Q: One aspartate on the target, an ATP cone domain-containing protein from Tepidanaerobacter, draws hydrogen bonds from both CDR-L1 and CDR-L3 of my starting antibody Fv. How should I read changes around this site?

Target: MKVIKRDGRIQEFDIGKIQVTLENVSDEISKPLTASDIKKLLTSIEKAVYSRNQEEIRSSEIFEIVIEKLEKAGFHDIAAAYKKGKD

Starting Fv: VH: QVQLVQSGAEVKKPGASVKVSCKASGYDIEFDPTHWVRQAPGQGLEWMGRILPKVNMKKYAPRLQDRVTMTRDTSTSTVYMELSSLRSEDTAVYYCARLYVLTLFGYPYPDYWGQGTTVTVSS VL: DVVMTQSPLSLPVTLGQPASISCKSSQSLLQSNGNTYLNWFQQRPGQSPRRLIYKVSNRDSGVPDRFSGSGSGTDFTLKISRVEAEDVGVYYCMQVLGGLSTFGQGTRLEIK

A: As predictions, since every structure and binding outcome here is computed and none is measured. That aspartate is Asp27. Target residues carry no prefix, while H: and L: mark the antibody's heavy and light chains, each numbered sequentially. Every mutant is built on, and compared with, the best design so far, called the reference.

Q: Would H:L104K disrupt binding to the target?

A: Yes, predicted binding is badly disrupted. H:Leu104, in CDR-H3, rests against Glu23 and Ile38, and its backbone hydrogen-bonds to Glu23. The mutant has no reliable pose, so it is only an inference that a long, charged side chain suits the spot beside Ile38 poorly.

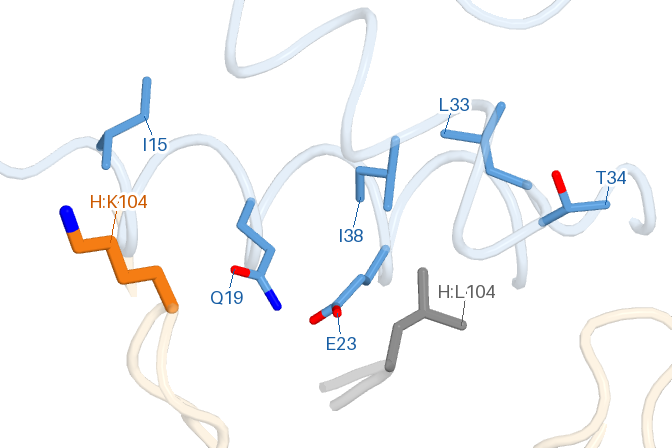
H:L104K laid onto the reference pose near Glu23 and Ile38, with the old side chain gray, the new one orange and target residues blue. Here and below, any dashes link polar atoms that lie close in one sampled model; the discussion ignores those that don't recur across predictions.

Q: I need a binder at least as good as the reference. Does H:L102T clear that bar?

A: No, it is predicted to fall short. H:Leu102, in CDR-H3, lies across Glu23, Asn24 and Asp27 on a target helix. Threonine may be too short to span them, though the mutant's placement is too uncertain to tell.

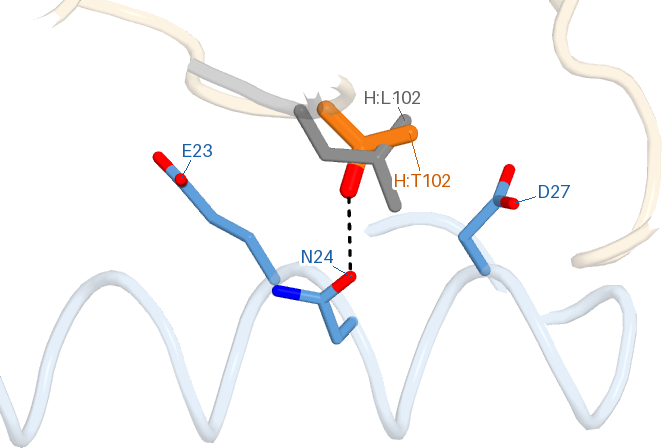
H:L102T with target Glu23, Asn24 and Asp27.

Q: How's binding affected by L:G99Y?

A: Negatively, in the prediction. L:Gly99, in CDR-L3, hydrogen-bonds to Asp27 through its backbone. No dependable pose emerges with tyrosine, but a bulky ring could hinder that close approach or change the loop's shape.

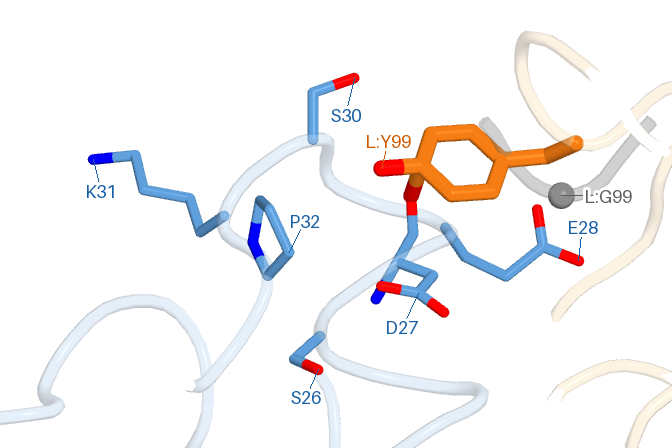
L:G99Y with target Asp27, Glu28 and Pro32.

Q: Would H:L52T disrupt binding?

A: Yes, modelled binding weakens. H:Leu52, in CDR-H2, sits against Asn24. Threonine offers less nonpolar surface and may cover it less well, although the mutant's contacts are unresolved.

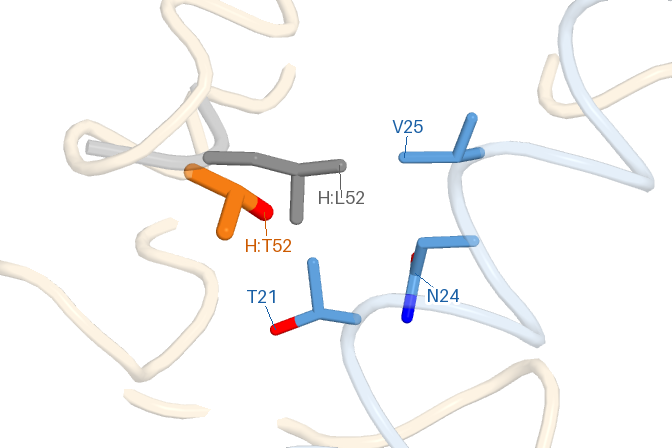
H:L52T laid onto the reference pose, with target Thr21, Asn24 and Val25.

Q: Is L:N33F at least as good as the reference?

A: No, its predicted binding is poorer. L:Asn33, in CDR-L1, touches Pro32 in a target loop. An aromatic ring might seem a natural partner for proline, but the mutant cannot be placed with confidence, so the cause stays open.

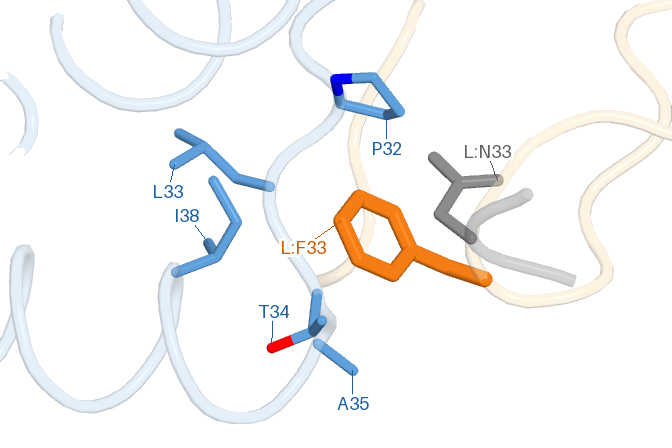
L:N33F with target Pro32, Leu33 and Thr34.

Q: What does H:L104T do to binding?

A: It improves predicted binding, and this mutant becomes the reference. Threonine keeps the backbone hydrogen bond to Glu23, adds one from its hydroxyl, and leans on Ala35 where leucine leaned on Glu23 and Ile38. That extra polar bond plausibly helps. Elsewhere, H:Arg50 gains a hydrogen bond to Asn24, and H:Tyr100 loses its contact with Val20.

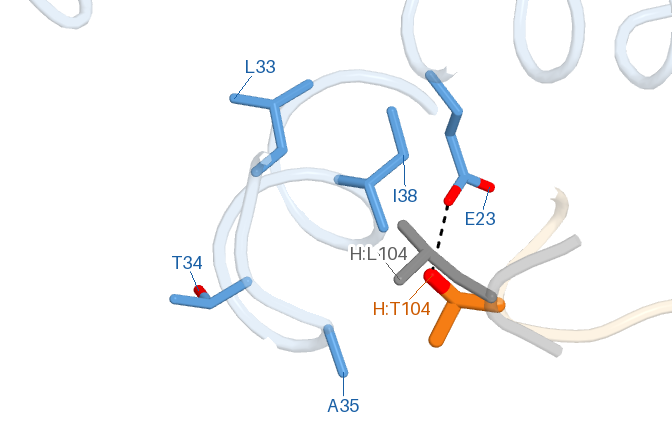
H:L104T with target Glu23, Ala35 and Ile38.

Q: Would H:Y100H disrupt binding?

A: No, it is predicted to enhance binding, so it joins H:L104T in the reference. The CDR-H3 tyrosine has no steady target contact, whereas histidine settles against Val20, perhaps because the smaller ring fits more easily. Other packing appears too: H:Thr104 on Glu23, H:Phe105 on Ala35 and H:Tyr109 on Val20. The gain comes despite losing a salt bridge from H:Asp28 to Lys17 and the bond from H:Arg50 to Asn24.

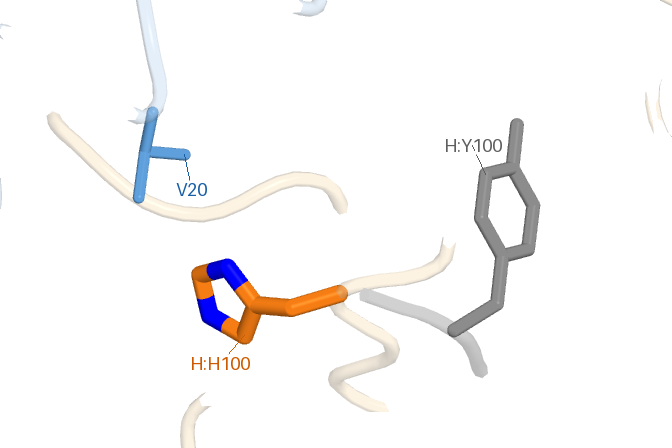
H:Y100H with target Val20.

Q: Does L:V96E clear the bar this reference sets?

A: No, it is expected to fall far short. L:Val96, in CDR-L3, only grazes Asp27. Glutamate puts a negative charge close to that aspartate, making repulsion the likely cause. H:Tyr109 also loses its packing against Val20.

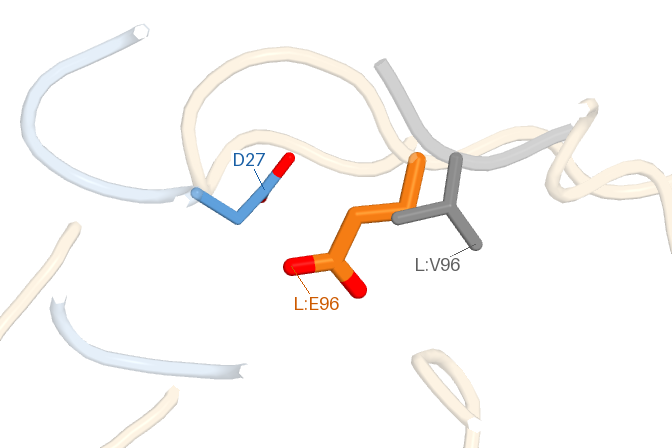
L:V96E with target Asp27.

Q: How's binding affected by H:T104F?

A: Very negatively, as modelled. Phenylalanine keeps the backbone bond to Glu23 and touches Glu23, Leu33 and Ile38, while H:Val55 gains contact with Thr21. But the hydroxyl bond and the Ala35 contact are gone. Since threonine outranks leucine, lysine and phenylalanine, this position seems to prefer a small hydrogen-bonding side chain to a bulky one.

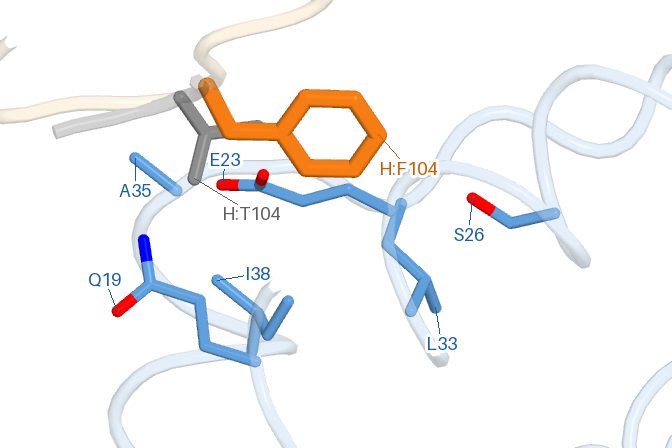
H:T104F with target Glu23, Leu33, Ala35 and Ile38.

Q: Would H:D32Q disrupt binding?

A: No, predicted binding looks undisturbed, and the reference stays as it is. H:Asp32, in CDR-H1, has no steady partner on the target, and glutamine merely brushes Val20. H:Asp28 trades packing on Gln11 for a salt bridge with Lys17, and H:His100 gains a hydrogen bond to Glu23, with no clear net benefit.

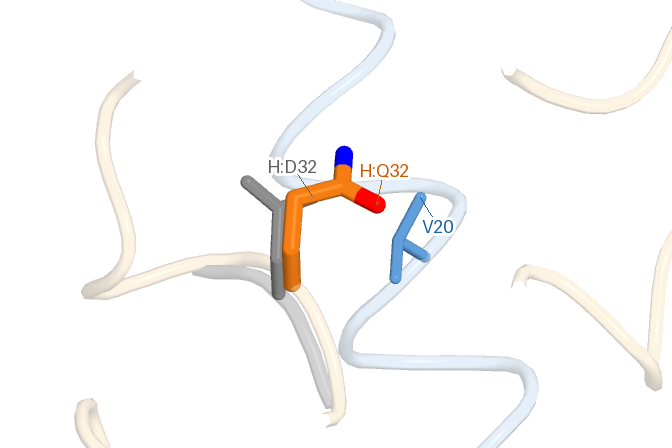
H:D32Q with target Val20.

Q: Does H:F31I at least match the reference?

A: No, its computed binding is far worse. The ring of H:Phe31, in CDR-H1, lies against Lys17. A flat aromatic face may cover lysine's long chain better than branched isoleucine can, but there is no trustworthy mutant pose to confirm that.

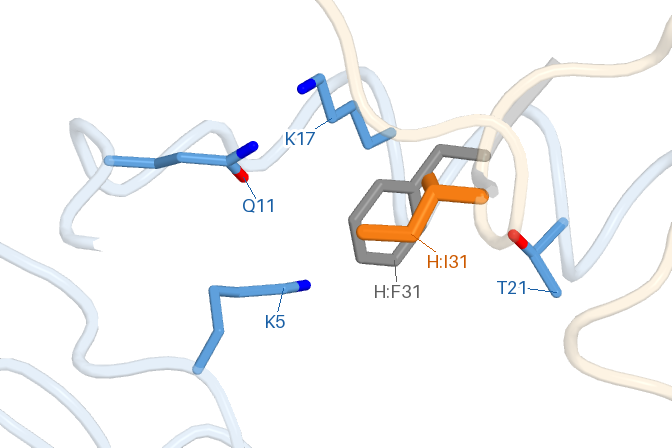
H:F31I with target Lys5, Gln11, Lys17 and Thr21.

Q: How does binding respond to H:M57W?

A: It drops sharply in the prediction. H:Met57, in CDR-H2, nestles against Val25 and Glu28. Tryptophan keeps Glu28 and reaches Ile29 and Ala81, but loses Val25. Flexible methionine probably follows this surface in a way that a large, rigid ring cannot.

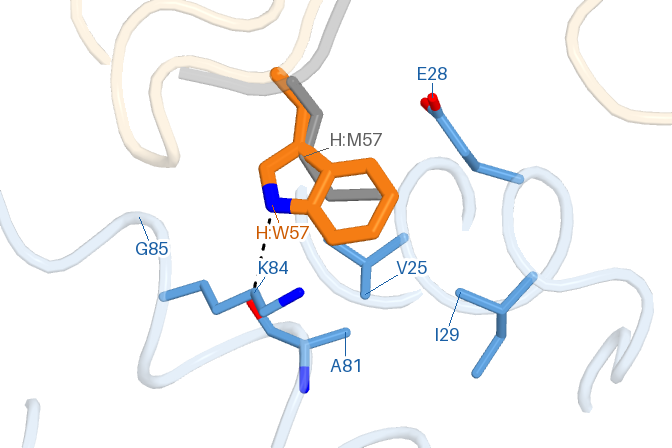
H:M57W with target Val25, Glu28, Ile29 and Ala81.

Q: Would H:Y109V disrupt binding?

A: No, modelled binding is about the same, and the replacement is not carried forward. H:Tyr109, in CDR-H3, hydrogen-bonds to Asp14 and touches Val20, while valine makes no lasting contact. Those interactions apparently contribute little overall.

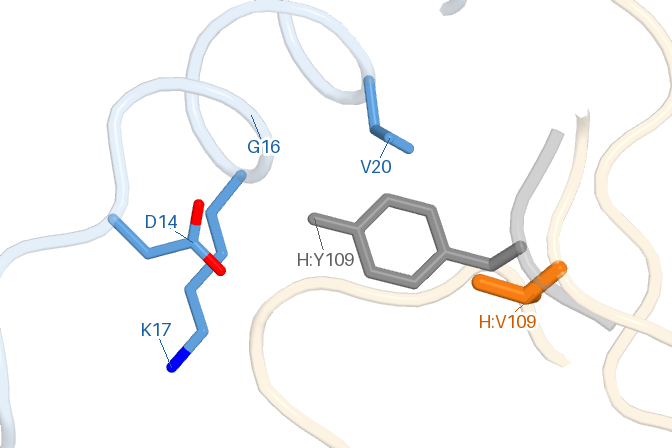
H:Y109V with target Asp14 and Val20.

Q: Does L:N33P measure up to the reference?

A: No, it is predicted to fall far below it. In this reference, L:Asn33 touches Pro32 and Thr34 and hydrogen-bonds to the backbone of the target's Leu33. Proline retains only the Thr34 contact. Neither proline nor phenylalanine has a side chain able to make that bond, which may explain why both do worse.

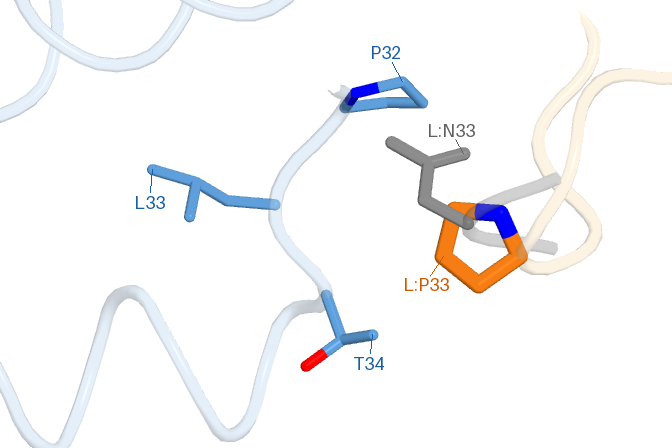
L:N33P with target Pro32, Leu33 and Thr34.

Q: How's binding affected by H:K54T?

A: Positively, by prediction, and the replacement enters the reference. H:Lys54, in CDR-H2, only skims Tyr82 and Gly85. Threonine sits against Thr21, and H:Leu52 now reaches Thr21 as well. The shorter side chain seems to let the loop fit more snugly on the helix.

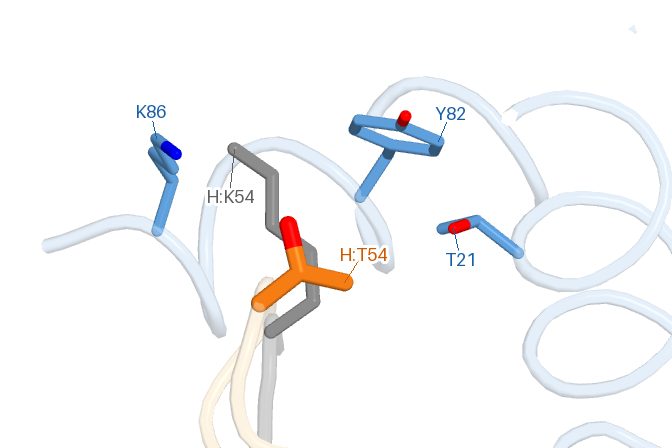
H:K54T with target Thr21, Tyr82 and Lys86.

Q: Would H:F105Y disrupt binding?

A: No, expected binding is essentially unchanged, and the reference keeps phenylalanine. At this CDR-H3 position, either residue contacts Gln19, Ala35, Ile38 and Lys39 and makes a backbone hydrogen bond to Gln19. The added hydroxyl finds no new partner.

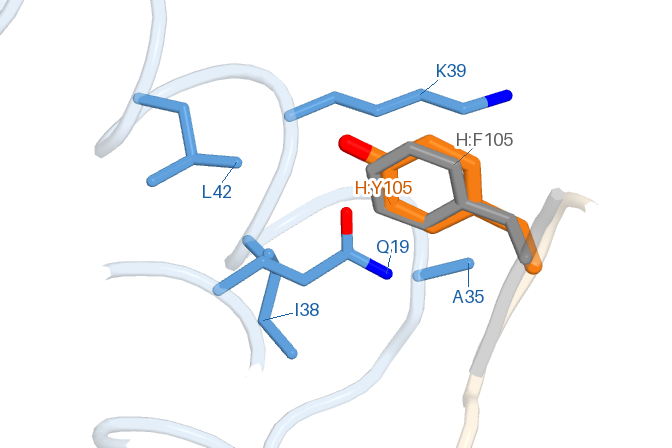
H:F105Y with target Gln19, Ala35, Ile38 and Lys39.

Q: Which design comes out best overall?

A: The one carrying H:L104T, H:Y100H and H:K54T. Its predicted binding is far better than the starting Fv's, and its interface is modelled with confidence.

Best design: VH: QVQLVQSGAEVKKPGASVKVSCKASGYDIEFDPTHWVRQAPGQGLEWMGRILPTVNMKKYAPRLQDRVTMTRDTSTSTVYMELSSLRSEDTAVYYCARLHVLTTFGYPYPDYWGQGTTVTVSS VL: DVVMTQSPLSLPVTLGQPASISCKSSQSLLQSNGNTYLNWFQQRPGQSPRRLIYKVSNRDSGVPDRFSGSGSGTDFTLKISRVEAEDVGVYYCMQVLGGLSTFGQGTRLEIK

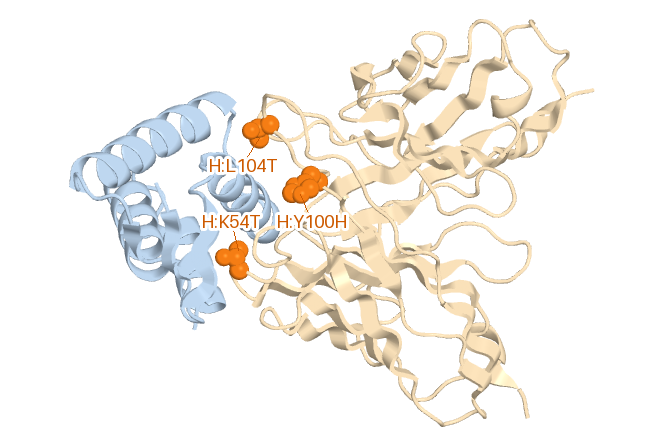
The whole complex, with the target pale blue, the antibody pale orange and the side chains of H:K54T, H:Y100H and H:L104T as orange spheres.

Q: So what does this target want from a binder?

A: The predictions favor a close fit along the helix running from Lys17 to Glu28. In CDR-H3, that means a small hydroxyl-bearing side chain at H:104 for Glu23, a compact ring such as histidine at H:100 for Val20, and leucine's reach at H:102. Phenylalanine and tyrosine serve about equally at H:105. In the other heavy-chain loops, they favor an aromatic ring at H:31 against Lys17, leucine at H:52 and threonine at H:54 around Thr21, and flexible methionine at H:57 against Val25.

In the light chain, they favor asparagine at L:33, bonded to the target's loop backbone, and glycine at L:99 beside Asp27. H:32 and H:109 each tolerate the replacement tried. The predictions argue against a negative charge near Asp27, lysine or a large ring at H:104, tryptophan at H:57, and trimming the leucines at H:52 and H:102 to threonine.